# Single-Residue Chemistry in a Nanobody Aimed at FlaF

The target is the flagellar biosynthesis regulatory protein FlaF, from bacteria.

Target sequence: MPANPLDAYQEVEKATLTGRELEASVLMRAAMRLAELRNNWDAPGRESELDDALRYNQRIWTVFQAELLDEENPLPEEIKRNLISLSAFVDRRTFDVMAFPDADKLDILISINKNIAAGLRGEAA

Starting nanobody: EVQLVESGGGLVQAGGSLRLSCAASGSTVSEHDMRWYRQAPGKQRELVASINIAGDTLYVDSVKGRFTISRDNAENTLYLQMNSLKPEDTAVYYCWDQEATLDGEDYWGQGTQVTVSS

Backbone model:
């Protein structure tokens, strides 16, 4: 019997997700990594894990930016422009946190990821 | 396999200029986020400048107005033009490249020494 049923559920969810749901899942995982850092800012290894978590989040947003810049992307142009502008903000905030770390600066990155993930899953129109 | 090779470092007097190059192979510089970092003796590695796939550039305040990050797609090379150099800019400078895939890797060059004398 599994020692942690939540872990078993999460593995099944990852295996069955495709497309936008996988993207939403990775956004939420990045948000949770950043939230753990924010809540445990003085823990040993924070500097290294912050760098890793920020790079992971930035990689997700770089993939999104590449998809948004693809001419064959079917999203409406206004939506593409708004998401590209948001990705630029994420890039700027990520750079700022890396240069001048501060736990409070993570809050907006966490919020952005959660909101975009909800939108990708079709929640709360 | 991605490989990054930095060059262009050296000894320069304060107020002088250097241009660092980072020649990439196994990747396309226009399709990746790329950065320059530096590490001074006894200090941690710090971010200097970045350029994303859209071509947007960012700089830390201490180098803004003096350093320019750019890339040449035909030569597959990232550059850092460093003007008005100060002794505080003395460091080993590293090129960094991030694959634009969810399971991609980060890659580092071996570094090039910049020494600014007064």

Every structure here is a computer model, and every verdict on binding is a computed one derived from such models, not a laboratory measurement.

## S50N, A54G and D106N

The first mutant combined S50N and A54G in CDR2 with D106N in CDR3. Entry S50N, A54G, D106N had a predicted effect unfavorable for binding, so the starting design stayed the best design so far.

Neither the start nor the mutant was placed reliably against the target, so contacts could not explain the result. In chemical terms, S50N enlarged a small polar side chain, A54G removed a methyl group, and D106N replaced an acid with a neutral amide of similar size. The lost negative charge may have mattered, but three swaps came together and none can be singled out.

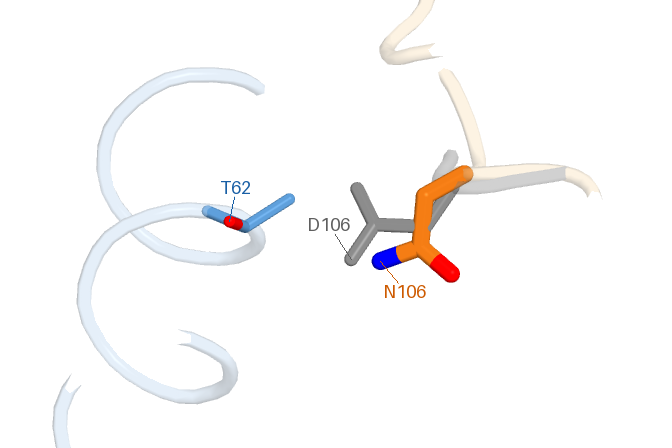
Close-up of D106N, with the old binder laid onto the new pose and T62 of the target drawn. Only one of the repeated predictions is pictured each time, with dashes for its possible hydrogen bonds; the text counts only contacts that most of the models share.

## L58I and G104D

The next mutant carried L58I in CDR2 and G104D in CDR3. These swaps were predicted to leave the nanobody a weaker binder of the target, and neither was kept.

Again, the models gave no trustworthy view of either interface. L58I kept the side chain greasy and the same size but moved its branch closer to the backbone. G104D was the more drastic change, putting a charged side chain where glycine had none. Which of the two did the harm was left open.

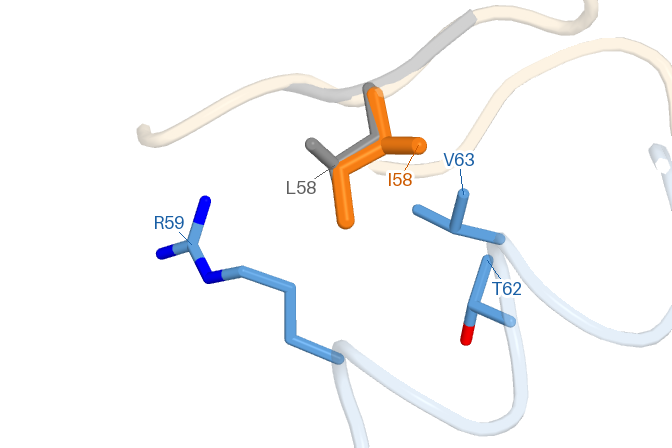
Close-up of L58I, with the old binder laid onto the new pose and R59, T62 and V63 of the target drawn.

## W96D

This mutant made one swap at the start of CDR3, W96D. With it applied, contact with the target was predicted to weaken, and W96 was retained.

The swap exchanged a large aromatic side chain for a small, negatively charged one. The binding pose was uncertain on both sides of the comparison, so no particular lost contact could be blamed. The verdict also belonged to this starting background: a residue's value can change when its neighbors do.

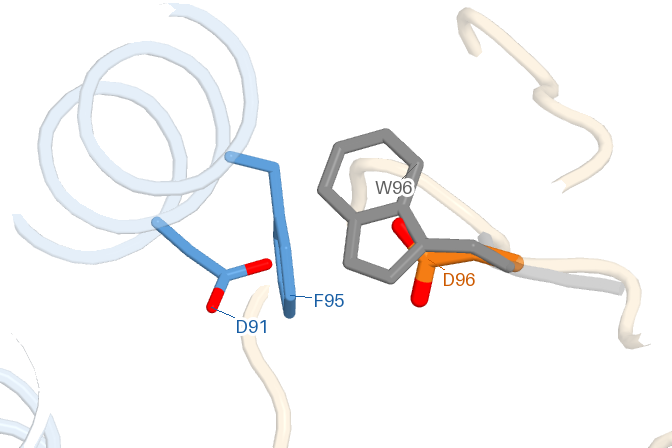
Close-up of W96D, with the old binder laid onto the new pose and D91 and F95 of the target drawn.

## I53R and T101P

Here I53R in CDR2 was paired with T101P in CDR3. I53R plus T101P versus the best design so far: weaker, by prediction. The starting design was carried on.

I53R turned a greasy side chain into a long, positively charged one, while T101P put a rigid proline into a loop. Either could plausibly disturb binding, but the modelled poses were too uncertain to show how, and the pair was not separated.

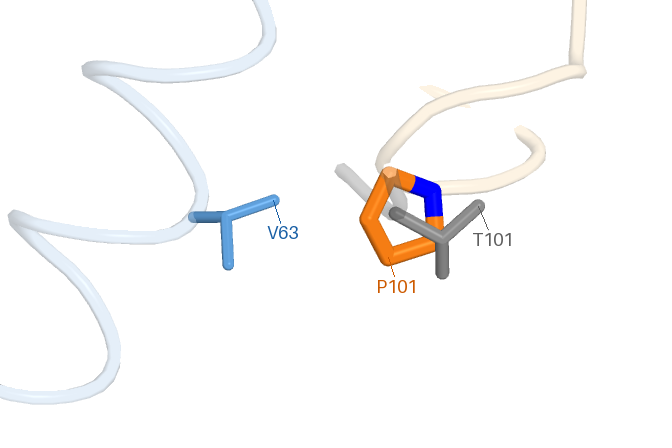
Close-up of T101P, with V63 of the target drawn.

## D106Q

D106Q, in CDR3, was tried alone. If tested, it would be expected to come out behind the best design so far, and D106 stayed.

Glutamine is polar like aspartate but longer and uncharged. The predicted loss was consistent with a need for negative charge at 106, as the earlier mutant containing D106N had also been. That remained an inference, since neither pose was dependable enough to show a partner for this residue.

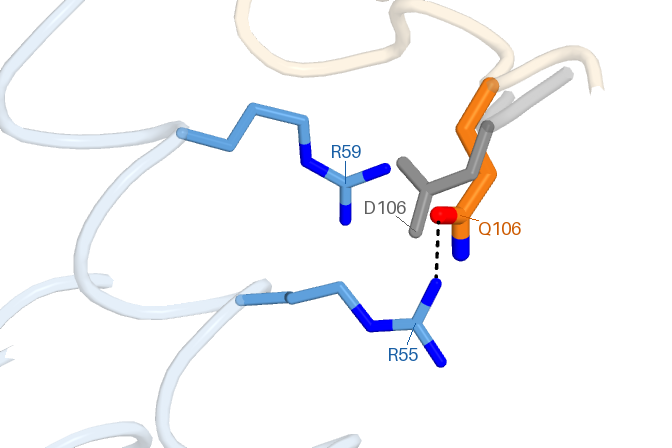
Close-up of D106Q, with R55 and R59 of the target drawn.

## S30R

S30R replaced a small polar residue in CDR1 with a long, positively charged one. The S30R mutant showed better predicted binding and became the best design so far.

The new R30 made no lasting contact with the target, and the starting pose had been too uncertain for a fair comparison. The improvement therefore had no direct explanation at the interface. An indirect effect was possible, but the contacts did not show one.

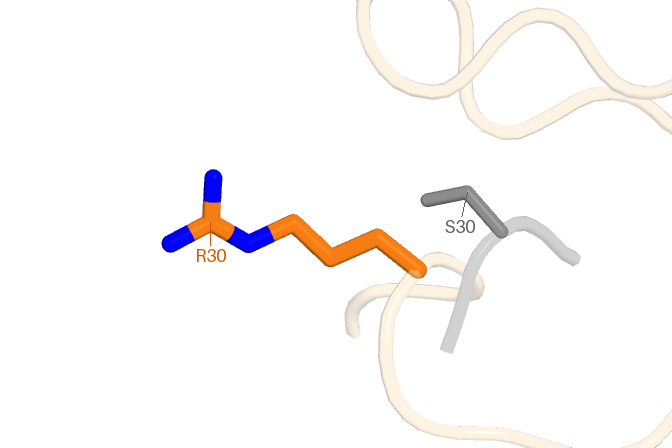
Close-up of S30R, with no target residue near enough to be drawn.

## D106Y

D106Y was made on the design carrying R30. Entry D106Y had a predicted effect strongly unfavorable for binding, and the swap was dropped.

In the best design so far, the acid at 106 formed salt bridges with two target arginines, R55 and R59. Tyrosine has no negative charge at ordinary pH, so it could not replace them. Losing that charge probably contributed to the large predicted drop, though the mutant's own pose was unreliable.

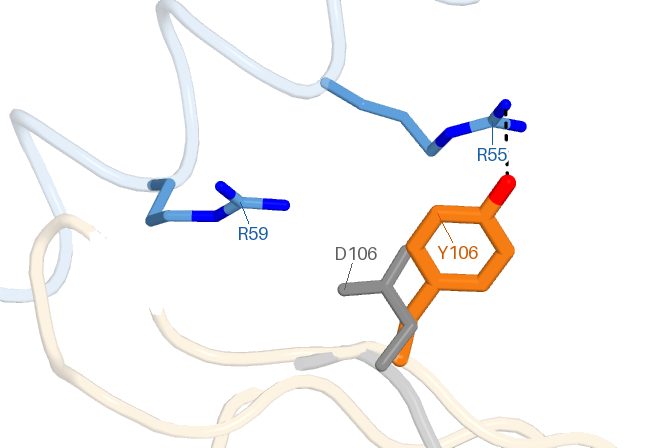
Close-up of D106Y, with R55 and R59 of the target drawn.

## A100V, L102H and G104N

Three CDR3 swaps came together: A100V, L102H and G104N. They were predicted to leave the nanobody a much weaker binder of the target, and the R30 design remained the best so far.

Before the change, A100 only grazed the target's T62 and V63. L102 packed against a greasy group, L22, V26, I60 and V63, and the backbone of G104 hydrogen-bonded to R59. The mutant had no reliable pose to compare. Putting polar histidine in place of L102 probably suited those greasy neighbors poorly, but the trial could not apportion the loss among the three swaps.

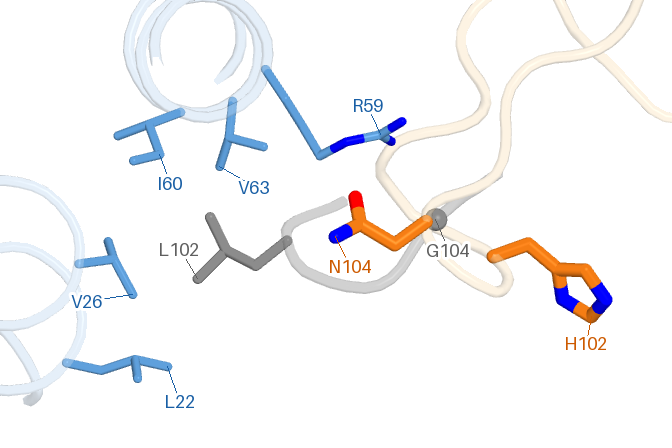
Close-up of L102H and G104N, with the variant laid onto the earlier design's pose and L22, V26, R59, I60 and V63 of the target drawn.

## L58Y and G104V

L58Y in CDR2 was combined with G104V in CDR3. With both applied, contact with the target was predicted to weaken greatly, and both were discarded.

L58 had packed against the target's D91, R92 and F95, while G104 had offered its backbone to R59 for a hydrogen bond. L58Y introduced a bulkier aromatic ring, and G104V gave a bare position a branched side chain. Added bulk may have disturbed one or both sites, but the mutant's interface was not confidently modelled.

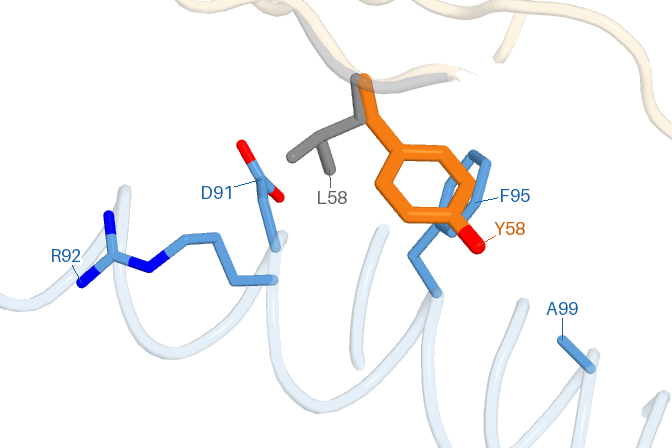
Close-up of L58Y, with the variant laid onto the earlier design's pose and D91, R92, F95 and A99 of the target drawn.

## D33P

D33P was a lone swap in CDR1. D33P versus the best design so far: stronger, by prediction. P33 was carried forward.

D33 had hydrogen-bonded to the target's T62 and packed against it, but its negative charge also lay near another acid, the target's D91. P33 kept the packing on T62 and gave up the hydrogen bond. Removing the repulsion from D91 probably outweighed that loss. Elsewhere, the binder's R35 no longer sat close to the target's like-charged R55.

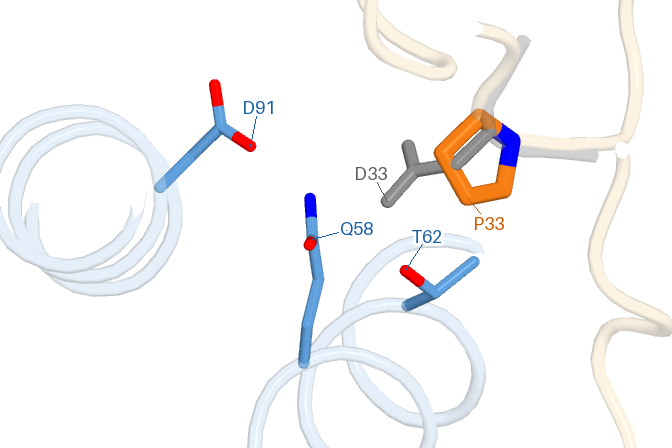
Close-up of D33P, with Q58, T62 and D91 of the target drawn.

## R35E and L58M

R35E in CDR1 was joined by L58M in CDR2. If tested, the pair would be expected to come out far ahead of the best design so far, and both swaps were kept.

R35 had hydrogen-bonded to the target's Q58 and packed on M98; E35 instead formed a salt bridge with R55. M58 held the existing packing on R92 and F95 and added D91. Y37 also gained a hydrogen bond to R55, and E99 a salt bridge with R59. In exchange, Q98 lost a hydrogen bond to the backbone of R55, and L102 lost its packing on L22 and I60. New acid-to-arginine pairing was a likely contributor, but the two swaps were never separated.

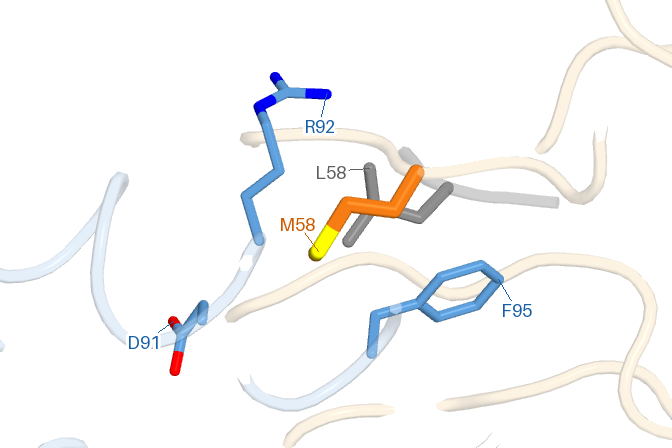
Close-up of L58M, with D91, R92 and F95 of the target drawn.

## P33W, Y59A and W96H

This mutant changed P33W in CDR1, Y59A in CDR2 and W96H in CDR3. It showed much poorer predicted binding, and none of the swaps was retained.

W33 still packed on the target's Q58 but exchanged T62 for D91. Position 59 touched F95 only lightly before and after. H96 merely grazed R55, where W96 had packed against it. E99 lost its salt bridge with R59, although D106 gained one with the same arginine, G104 regained its backbone hydrogen bond there, and L102 packed on I60. The weaker contact at 96 may have contributed, but this mix of gains and losses did not account clearly for so large a drop.

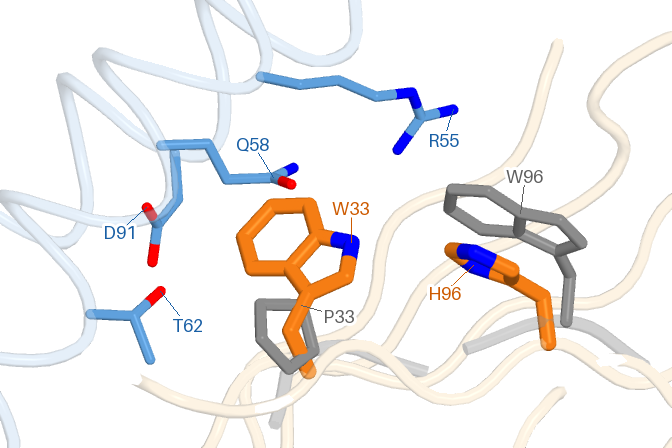
Close-up of P33W and W96H, with R55, Q58, T62 and D91 of the target drawn.

## P33L, E35R and W96D

Three swaps were made at once: P33L and E35R in CDR1, and W96D in CDR3. Entry P33L, E35R, W96D had a predicted effect favorable for binding, and the mutant became the best design so far.

L33 packed on the target's Q58 and D91, where P33 had packed on Q58 and T62. E35R gave up a salt bridge with R55 and brought the binder's arginine near that like-charged residue, but restored the hydrogen bond to Q58 and the packing on M98. D96 now formed the salt bridge with R55. Q98 gained a backbone hydrogen bond to R59, plus a hydrogen bond to T62 and packing on it, while E99 lost its salt bridge with R59. The acid facing R55 had in effect moved from 35 to 96, which may be why the design tolerated R35. The credit belonged to the set, and W96D alone had fared worse in the starting background.

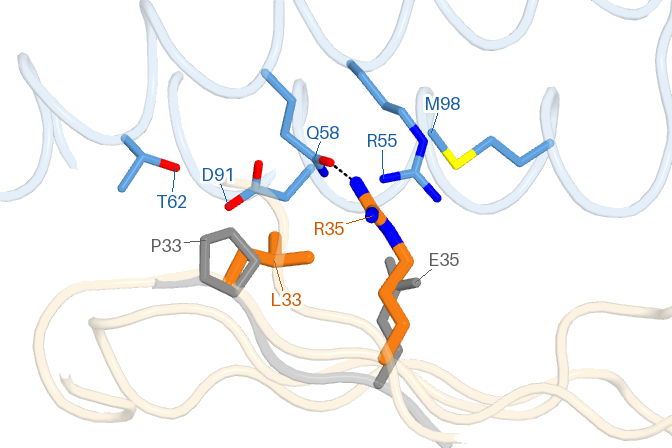
Close-up of E35R and P33L, with R55, Q58, T62, D91 and M98 of the target drawn.

## D56E, M58L and D96W

D56E and M58L in CDR2 were combined with D96W in CDR3. They were predicted to leave the nanobody a far weaker binder of the target, so D56, M58 and D96 stayed.

D56 had only skimmed the target's A88, while the longer E56 brought its negative charge near D91. L58 kept R92 and F95 but lost the packing on D91. W96 packed on R55 in place of the salt bridge. L33 also lost its packing on D91, and Y37 its hydrogen bond to R55. New contacts from Q98, E99 and L102 did not prevent the predicted drop. Loss of the charge pair at 96 was a plausible cause, but not an isolated one.

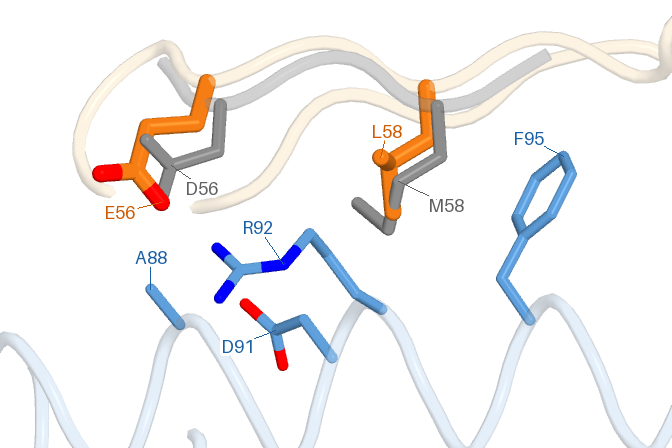
Close-up of M58L and D56E, with A88, D91, R92 and F95 of the target drawn.

## D96Q

D96Q tested position 96 by itself. With it applied, contact with the target was predicted to weaken greatly, and D96 was kept.

The salt bridge between D96 and the target's R55 shrank to a light touch from Q96. Q98 also lost its contacts with R59 and T62. D106 picked up a salt bridge with R55, G104 a backbone hydrogen bond to R59, and L102 packing on I60, yet the prediction was still much worse. Glutamine is polar but uncharged, so the likeliest reason was the loss of negative charge facing R55.

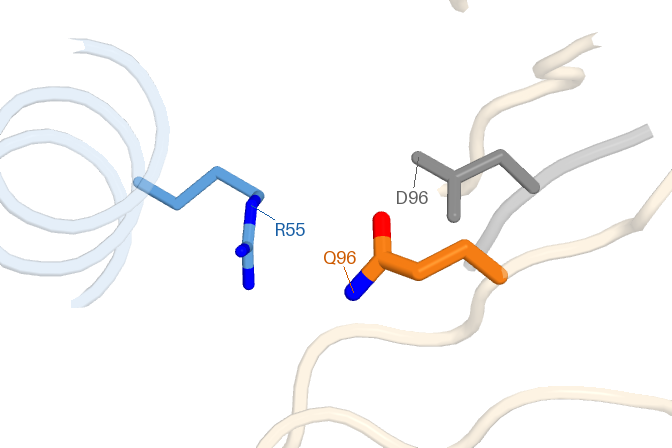
Close-up of D96Q, with R55 of the target drawn.

## D97E

D97E lengthened an acidic CDR3 side chain by one carbon while keeping its charge. D97E versus the best design so far: about equivalent, by prediction. The swap was not carried forward.

D97 had lightly touched the target's R55; E97 had no steady contact. Around it, L33 lost its packing on D91 and Q98 its backbone hydrogen bond to R59. L102 gained packing on the target's V26 and Y56 and a backbone hydrogen bond to R59. These exchanges may have roughly balanced.

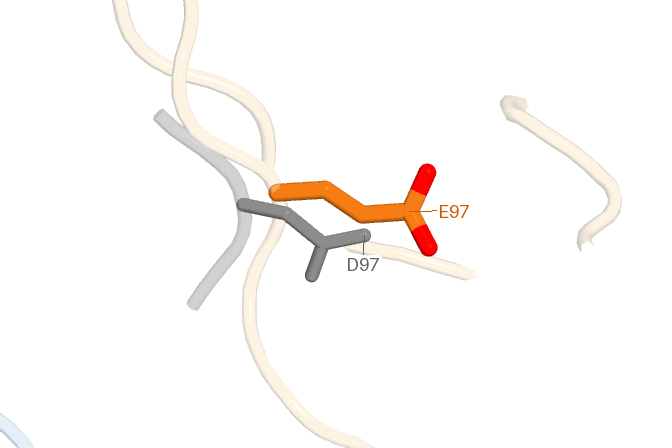
Close-up of D97E, with no target residue near enough to be drawn.

## The best design overall

The design from the P33L, E35R and W96D trial was the best overall, with predicted binding far better than the start's and a confidently modelled interface. It differed from the start by S30R, D33L, L58M and W96D; position 35 had returned to its original arginine.

Best design: EVQLVESGGGLVQAGGSLRLSCAASGSTVREHLMRWYRQAPGKQRELVASINIAGDTMYVDSVKGRFTISRDNAENTLYLQMNSLKPEDTAVYYCDDQEATLDGEDYWGQGTQVTVSS

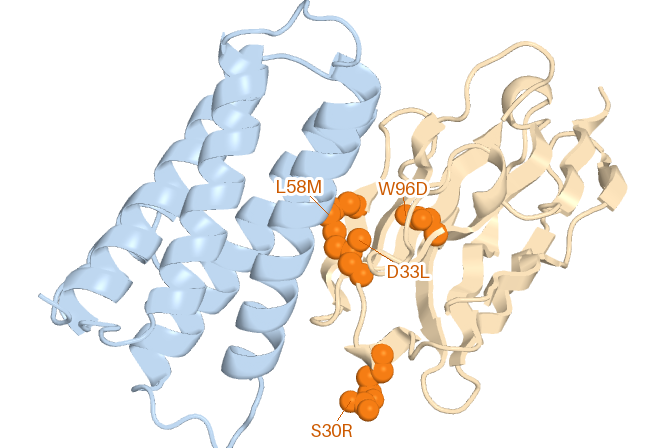
The whole final complex, with the target in pale blue, the binder in pale orange and the side chains that differ from the start as orange spheres.

## What this target wants from a binder

The predictions favor a greasy CDR1 and CDR2 surface beside a CDR3 that supplies negative charge. On the target, F95 and M98 offer greasy packing, while R55 and R59 call for acids or hydrogen-bonding partners.

Position 96 gives the clearest lesson. In the final background, D96 paired with R55, and neutral glutamine alone was predicted to be far worse. Yet the same aspartate looked unfavorable in the starting design, so its value depends on the surrounding interface. Position 106 also favored aspartate: Q and Y each fared worse alone, as did N in a group. Its direct contact is absent from the final pose, however, so its role there is less certain.

At position 33, avoid an acid near the target's D91. Proline improved on aspartate by itself, and leucine appeared in the best design, though alongside other swaps. At 58, methionine is favored for packing on D91, R92 and F95, but it was never tested alone. Position 35 has no settled answer: both E and R appeared in improved designs, with different partners.

Keep I53 greasy, since it packs on T62, Q65, A66 and L69 in the final model; the mutant with arginine there did worse, though T101P came with it. L102 likewise favors a greasy side chain, and G104 is best left as glycine, with the same caution about combined swaps. R30 earned its place by predicted outcome alone, without a visible contact to explain it.